# Antibody variants against an AsnC/Lrp family protein

The target was the transcription regulator AsnC/Lrp ligand binding domain-containing protein from unclassified Theionarchaea.

Target, possibly a single domain (residues unprefixed): MSFVSKCFENVHQILGIKVEPGTEDQIKKELKKAKEVAAVYTSLGEYDIIALLDIEDSKELTDFVVNKVRNLKGVIDTRTTLIKK

Starting antibody Fv (heavy chain H: and light chain L:, each numbered sequentially): VH: QVQLQQSGPRLVRPSQTLSLTCAISGDSISSSSDSWSWIRQSPSRGLEWLGRTYMGPNWNNYYAVSVKSRITVNPDTSRNQFTLQLNSVTPEDTALYYCAREGYDYDSDYSFDYWGQGTLVTVSS VL: QSALTQPASVSGSPGQSITISCTGTSSDVGGYNYVSWYQQHPDKAPKVLLYDVSKRPSGVSSRFSGSKSGNTASLTISGLQAEDQADYHCSSYASGGLYVFGGGTKLTVL

The two are predicted to dock like this:
Amino acid sequence: MSFVSKCFENVHQILGIKVEPGTEDQIKKELKKAKEVAAVYTSLGEYDIIALLDIEDSKELTDFVVNKVRNLKGVIDTRTTLIKK
Amino acid sequence: QVQLQQSGPRLVRPSQTLSLTCAISGDSISSSSDSWSWIRQSPSRGLEWLGRTYMGPNWNNYYAVSVKSRITVNPDTSRNQFTLQLNSVTPEDTALYYCAREGYDYDSDYSFDYWGQGTLVTVSS
Amino acid sequence: QSALTQPASVSGSPGQSITISCTGTSSDVGGYNYVSWYQQHPDKAPKVLLYDVSKRPSGVSSRFSGSKSGNTASLTISGLQAEDQADYHCSSYASGGLYVFGGGTKLTVL
Repeated sequence: MSFVSKCFENVHQILGIKVEPGTEDQIKKELKKAKEVAAVYTSLGEYDIIALLDIEDSKELTDFVVNKVRNLKGVIDTRTTLIKK
Repeated sequence: QVQLQQSGPRLVRPSQTLSLTCAISGDSISSSSDSWSWIRQSPSRGLEWLGRTYMGPNWNNYYAVSVKSRITVNPDTSRNQFTLQLNSVTPEDTALYYCAREGYDYDSDYSFDYWGQGTLVTVSS
Repeated sequence: QSALTQPASVSGSPGQSITISCTGTSSDVGGYNYVSWYQQHPDKAPKVLLYDVSKRPSGVSSRFSGSKSGNTASLTISGLQAEDQADYHCSSYASGGLYVFGGGTKLTVL
């Protein structure tokens, strides 16, 4: 088992986040503060930010996306992709 | 070296608007990685975060629920400063007011790492 | 009423260790790994001691350490010295892009 595999073993979701241009750094900084966020990356695709999430419970996932992510100023849209293990 | 220099009146009458200014040197208010806050301190409430602003395509603001209906934080890029406006003040708004930066350096994220010198504002008839 | 609960005062003798608690909720201390501690001497602005729960800025003594369990964060000061006599404040990031502070703790060195 590699170090990389072990570091992301508990990732359950990939969250794509579209943001207003110029807000990427602040939104990444705020996302990194949340305990549910394993990693945050800038993306060049359809979404501006990709966050890897470690949330086992579906109610907690909904609460995180609605209350911790979508309430951040500059967040335009989110899309959650579940990781099946 | 980052420095935050505050100015503004020390006495404000009830129902008026409290207005304070924080001038920044050693950093830019437009920095994409920093945000700029107002925090106040009173004996009865301790430290209380009031609001912050940061630069995006437009300025983004967050305000504490307790003051959200009365507060405005205004950046001024040409003077490299930001202001606090708190409307309809009462004696309960009497406090020592600070401005502060939440910044980023290469290998660490400090919460409020630089503070202004403080301005004691008294709200009294 | 502060959003985070700290003891109003703590005391200790030189050389001892003391711990100051900071209790919040799942919407702040419990939900974020962004708890900070500030030391404030009389008539001075607060100065950051710890950030991200347990990290020390450059120039802060290793006698200061931090931890968190559930909704409670702790500041521990080991090898207590007279200069440690000050007010100590905790803060946390809170849901919705907000910040909250504790009510503050007065540390007395006996």

Every structure and every effect on binding described here was computed, not measured in an experiment.

## The CDR-H1, CDR-H2 and light-chain loops

Trial 1 combined S to K at position H:32, Y to E at position L:34 and S to Q at position L:95. It was predicted to stabilize the complex greatly and became the template, the design carried forward. L:E34 lay against the target's K33 as the tyrosine had, but offered a complementary charge. L:Q95 reached further onto K68, and H:D109 gained a salt bridge to K33, although H:K32 gave up serine's hydrogen bond to D25. No single mutation could be credited.

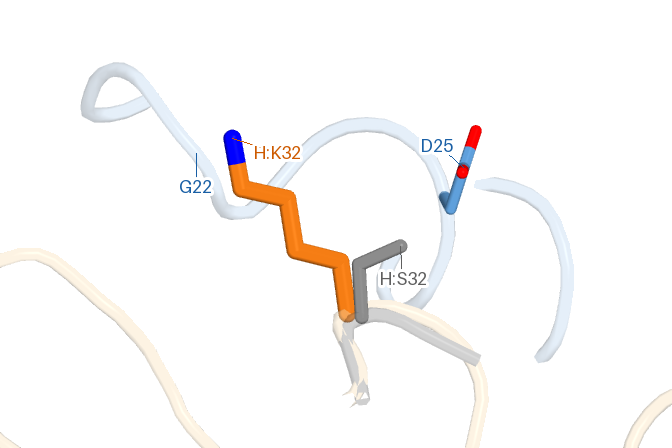
S to K at position H:32 near G22 and D25, with the old side chain gray, the new one orange and target residues blue. These views use one predicted model apiece and draw its polar contacts as dashes; the discussion ignores those that don't recur across predictions.

Trial 2 made Y to W at position H:54, P to N at position H:57 and Y to Q at position L:93, giving a far poorer predicted binder. It could not be placed reliably on the target. H:Y54 had hydrogen-bonded to the K73 backbone and L:Y93 to E30, so losing these hydroxyl-bearing rings plausibly mattered.

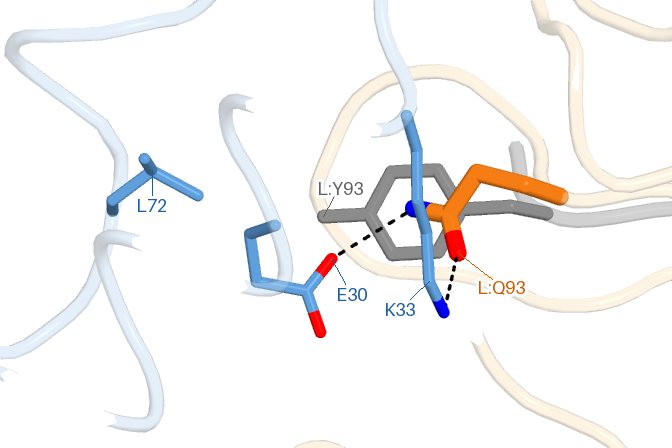
Y to Q at position L:93, with E30, K33 and L72.

Trial 3 paired N to D at position H:60 with E to D at position L:34 and was far inferior by the score. The aspartates formed salt bridges to K73 and K33, respectively, but H:Y54 lost its hydrogen bond and L:Q95 left K68. Those losses may have outweighed the new charge pairs.

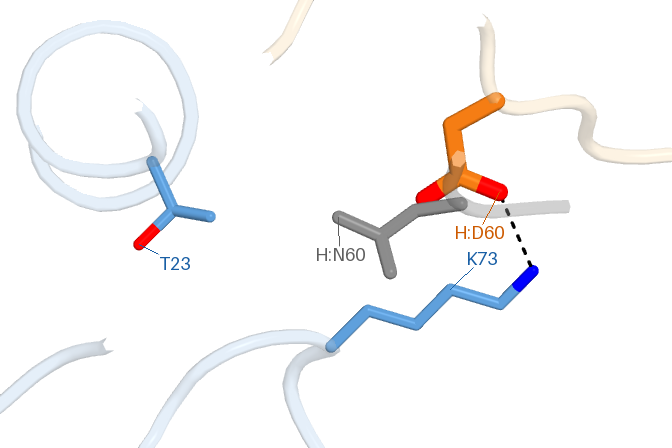
N to D at position H:60, with T23 and K73.

## Around the target's K29, E30 and K33

Trial 4, E to P at position H:102 with D to P at position H:109, was expected to reduce affinity sharply. No dependable binding geometry emerged. H:E102 had formed salt bridges to K29 and K33, and H:D109 to K33. Prolines removed both charges and may also have distorted CDR-H3.

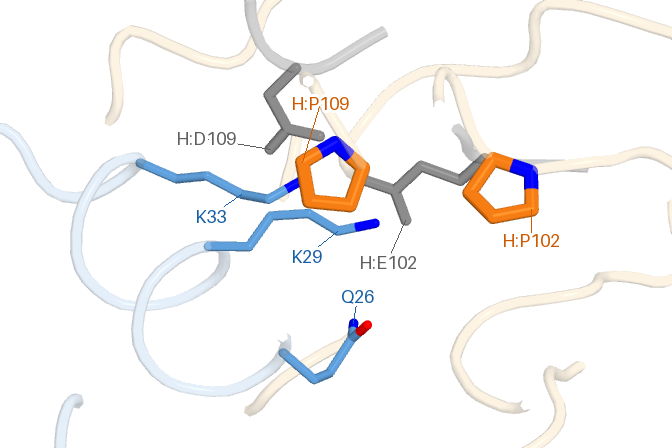
Prolines at H:102 and H:109, overlaid on the template pose near Q26, K29 and K33.

Trial 5 introduced I to L at position H:29, D to A at position H:34 and D to L at position H:109. The set was predicted to be very harmful, and its placement was uncertain. Of the replaced residues, H:D109 had the clearest role, a salt bridge to K33 that leucine could not form.

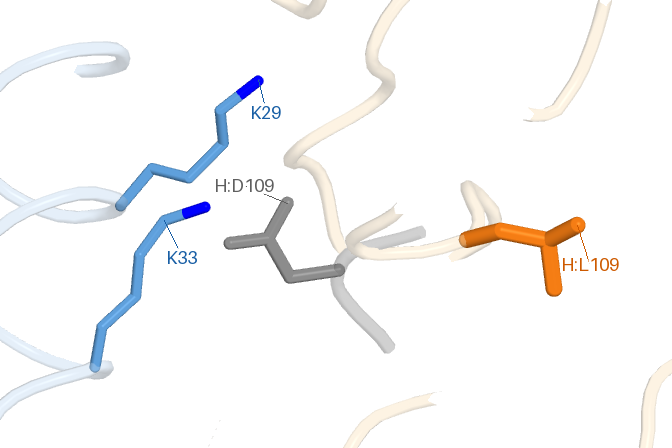
D to L at position H:109, overlaid on the template pose near K29 and K33.

Trial 6 brought K to E at position H:32, E to Q at position H:102 and G to A at position L:30, and was predicted to destabilize the complex severely. Its contacts could not be assigned. H:K32 and L:G30 had only grazed the target, which cast suspicion on H:Q102, similar to glutamate in shape but uncharged.

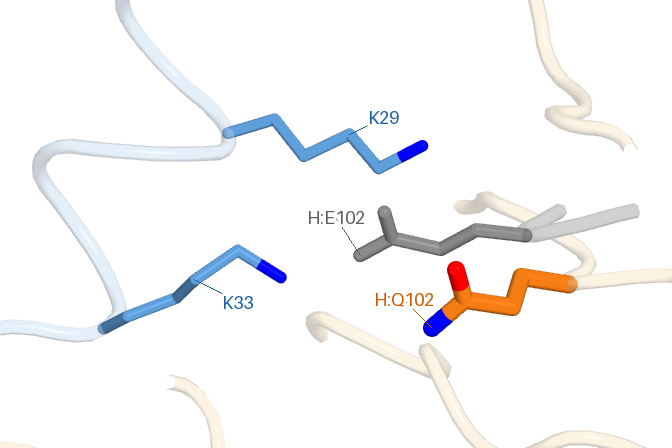
E to Q at position H:102, with K29 and K33.

Trial 7 joined Y to R at position L:93 to G to F at position L:96. This was a much poorer predicted binder, with no trustworthy pose. Arginine replaced a ring resting on E30 and K33 and might have repelled the lysine, while phenylalanine may have crowded the loop.

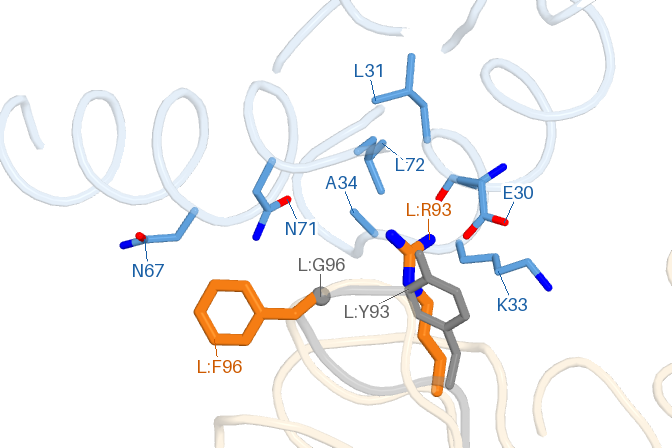
Arginine at L:93 and phenylalanine at L:96, overlaid on the template pose near E30, K33 and N67.

## The rim of the interface

Trial 8, D to S at position H:107 with Q to Y at position L:95, was expected to reduce affinity greatly. The tyrosine touched N67 as well as K68, and neither residue at H:107 made steady contact. H:D109 lost its salt bridge, but the contacts did not clearly explain so large a drop.

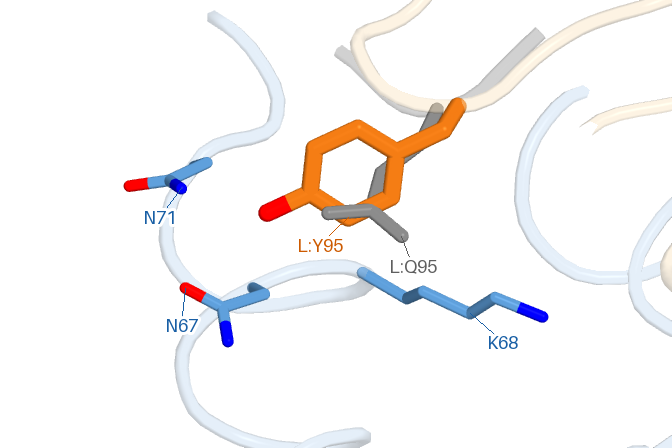
Q to Y at position L:95, with N67, K68 and N71.

Trial 9 carried N to Y at position H:60, Y to W at position H:106 and Q to S at position L:95. It was predicted to be harmless but no better, so the template stayed. H:Y60 spread from K73 onto T23 and G74, perhaps offsetting the loss of L:95's contact with K68 and of the H:D109 salt bridge. H:106 remained peripheral.

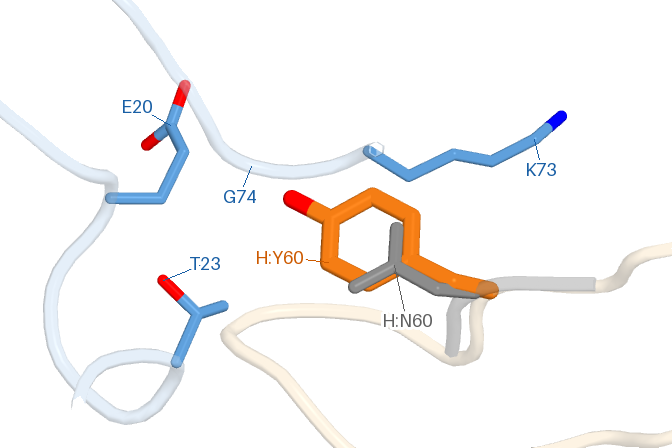
N to Y at position H:60, with T23, K73 and G74.

With S to G at position H:33 and G to K at position L:96, trial 10 was far inferior by the score. Its binding mode was unresolved. H:S33 had bonded to K29 through its backbone, which glycine might have loosened, and the added lysine may have suited this lysine-rich surface poorly.

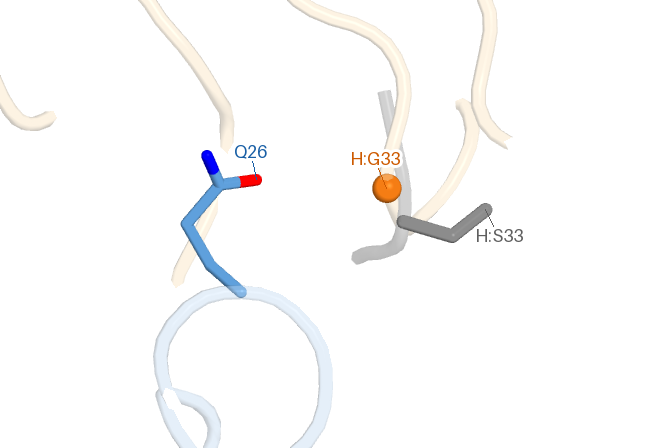
S to G at position H:33, with Q26.

## CDR-H3 and the light chain around K33

Trial 11 combined D to P at position H:34, E to N at position H:102 and N to D at position L:33, and was predicted to be very harmful. No reliable complex was obtained. L:N33 had bonded to K33 backbone to backbone, which aspartate could in principle preserve, so the lost H:102 charge or the rigid proline seemed likelier causes.

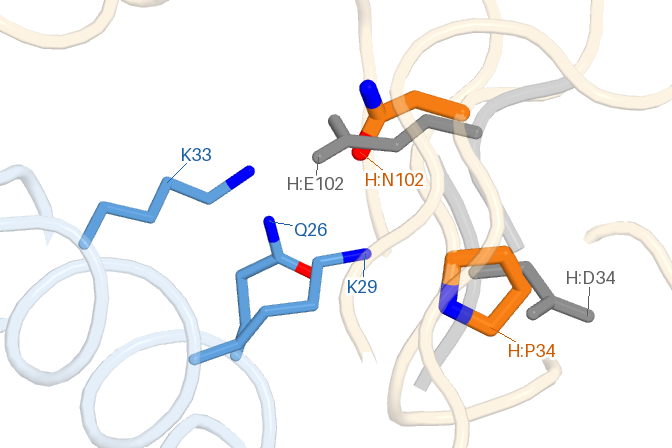
Asparagine at H:102 and proline at H:34, overlaid on the template pose near Q26, K29 and K33.

In trial 12, E to H at position H:102 and Y to R at position L:93 were predicted to destabilize the complex strongly. The new arrangement was uncertain, but both original residues had contacted K33, and neither replacement complemented its positive charge.

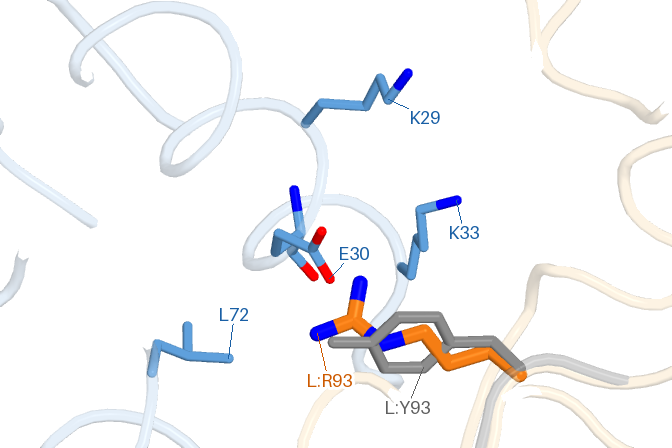
Y to R at position L:93, overlaid on the template pose near K29, E30 and K33.

Trial 13 made D to P at position H:34, Y to L at position L:32 and Q to G at position L:95, yielding a far poorer predicted binder without a settled pose. L:Y32 had covered K33, A34 and K68, with L:Q95 also against K68. Smaller side chains probably could not fill that space.

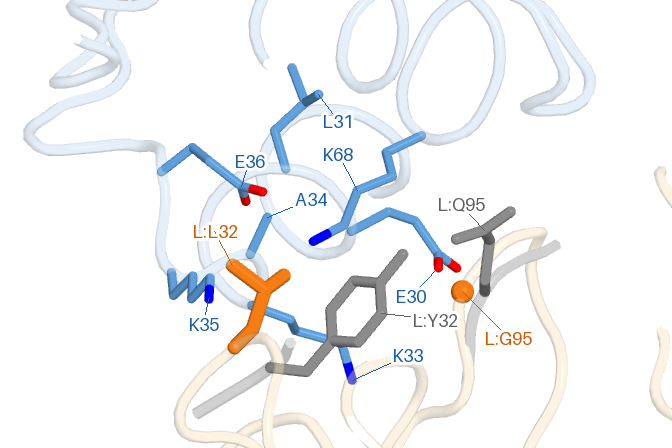
Leucine at L:32 and glycine at L:95, overlaid on the template pose near K33, A34 and K68.

Trial 14 used E to H at position H:102, D to F at position H:109 and G to N at position L:96. A large reduction in affinity was expected, and the contacts were indeterminate. As in trial 4, both CDR-H3 acids facing K29 and K33 were gone, again suggesting a need for negative charge.

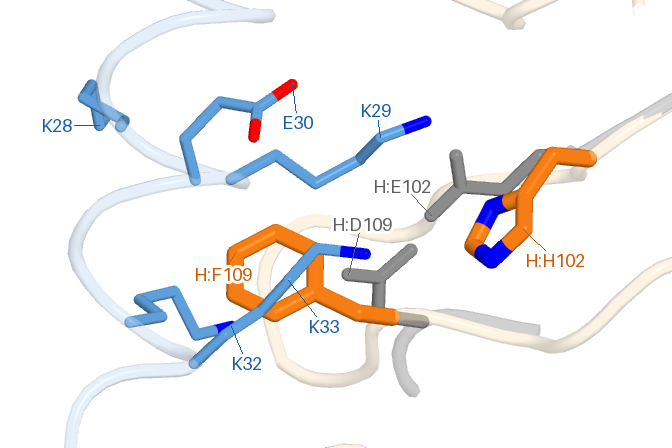
Phenylalanine at H:109 and histidine at H:102, overlaid on the template pose near K29, K32 and K33.

## CDR-L1 and the heavy-chain loops

Trial 15, Y to F at position H:54 with G to P at position L:31, was far inferior by the score and could not be positioned with confidence. Phenylalanine lacked the hydroxyl for bonding to the K73 backbone. Proline may have disrupted the backbone hydrogen bonds from L:G31 to K35 and K68.

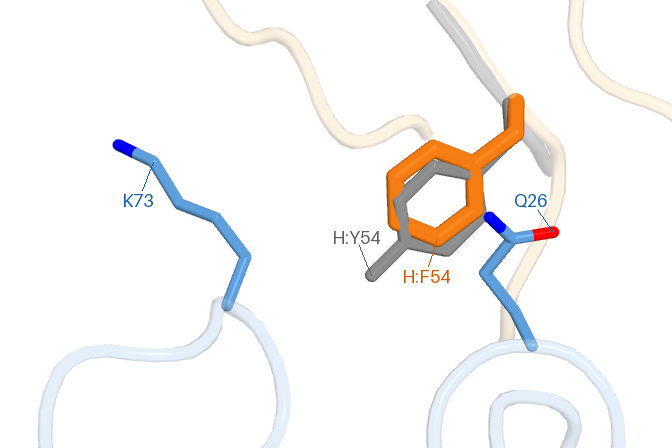
Y to F at position H:54, overlaid on the template pose near Q26 and K73.

Trial 16 paired D to E at position H:107 with E to D at position L:34. It was expected to enhance affinity and became the new template. The shorter L:D34 added a salt bridge to K33, while H:107 still made no steady contact and H:E102 lost some contact with K29. The new bridge was a plausible cause, though not isolated. The same mutation had appeared in trial 3, suggesting that H:D60 was the liability there.

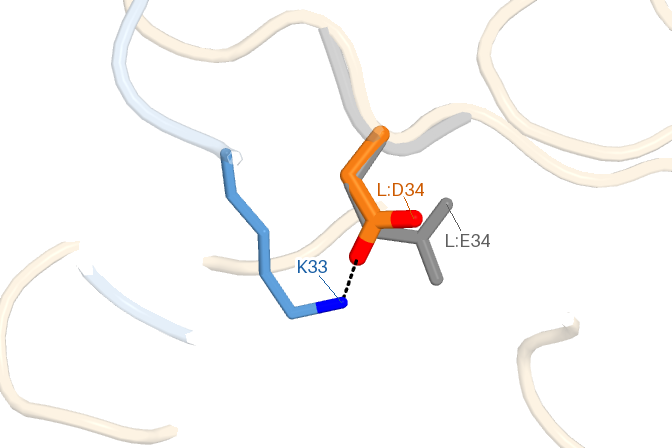
E to D at position L:34, with K33.

Trial 17, K to S at position H:32 with S to T at position H:33, was about equal by the score and was not kept. Serine traded lysine's contact with G22 for a hydrogen bond to D25, and threonine touched D25 while keeping the backbone bond to K29. Lysine at H:32 therefore seemed dispensable.

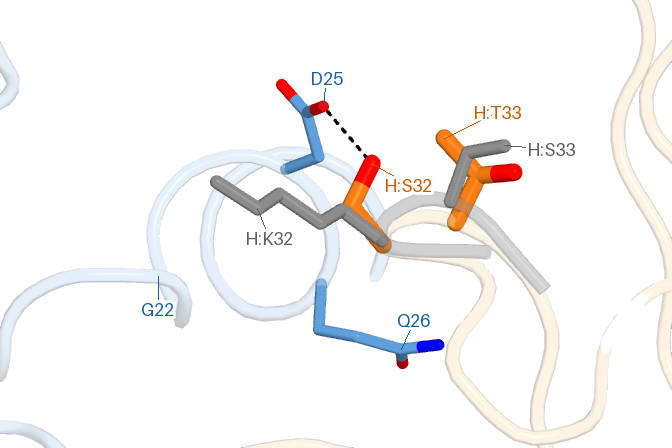
Serine at H:32 and threonine at H:33, with G22, D25 and Q26.

Trial 18 introduced Y to L at position H:54, N to D at position L:33 and Y to W at position L:93. Together they were predicted to be very harmful, leaving no credible pose. As in trial 2, both tyrosines were replaced, and hydrophobic bulk probably could not make up for their hydrogen bonds to K73 and E30.

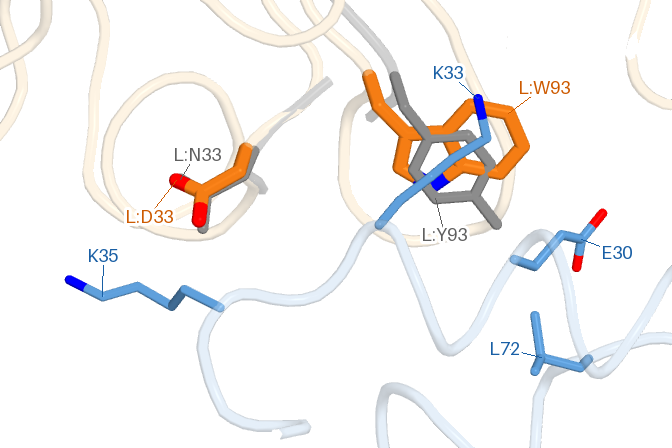
Tryptophan at L:93 and aspartate at L:33, with E30, K33 and K35.

## The whole interface

The best design came from trial 16 and differed from the start by H:K32, H:E107, L:D34 and L:Q95. It was a far better predicted binder than the start, with an interface modelled at moderate confidence.

Final sequence: VH: QVQLQQSGPRLVRPSQTLSLTCAISGDSISSKSDSWSWIRQSPSRGLEWLGRTYMGPNWNNYYAVSVKSRITVNPDTSRNQFTLQLNSVTPEDTALYYCAREGYDYESDYSFDYWGQGTLVTVSS VL: QSALTQPASVSGSPGQSITISCTGTSSDVGGYNDVSWYQQHPDKAPKVLLYDVSKRPSGVSSRFSGSKSGNTASLTISGLQAEDQADYHCSSYAQGGLYVFGGGTKLTVL

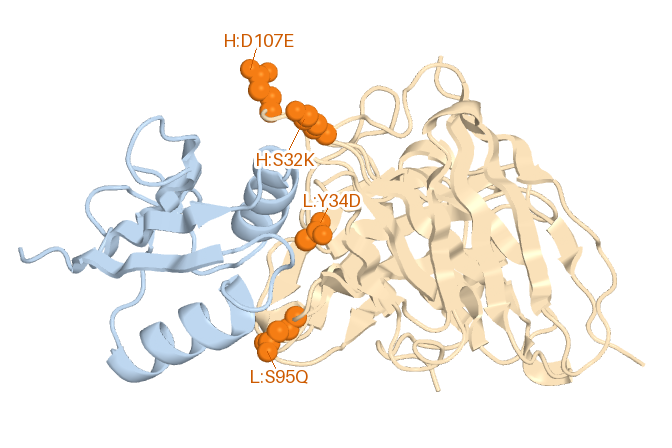
The final complex, with the target pale blue, the binder pale orange and side chains that differ from the start as orange spheres.

The predictions favored acids facing the target's K29 and K33, especially glutamate at H:102 and aspartate at L:34, with H:D109 retained. They also favored tyrosines for packing at H:54, L:32 and L:93, with the first and last adding hydrogen bonds. The best design kept glycine at L:31 for backbone contact, and the untested salt bridge from H:R52 to E30. Positions H:32, H:33, H:60, H:106 and L:95 tolerated some substitutions.

Because mutations always came in groups, these preferences remained inferences. The predictions argued against removing the CDR-H3 acids, replacing the three packing tyrosines, putting prolines into the contact loops, or adding positive charge to CDR-L3.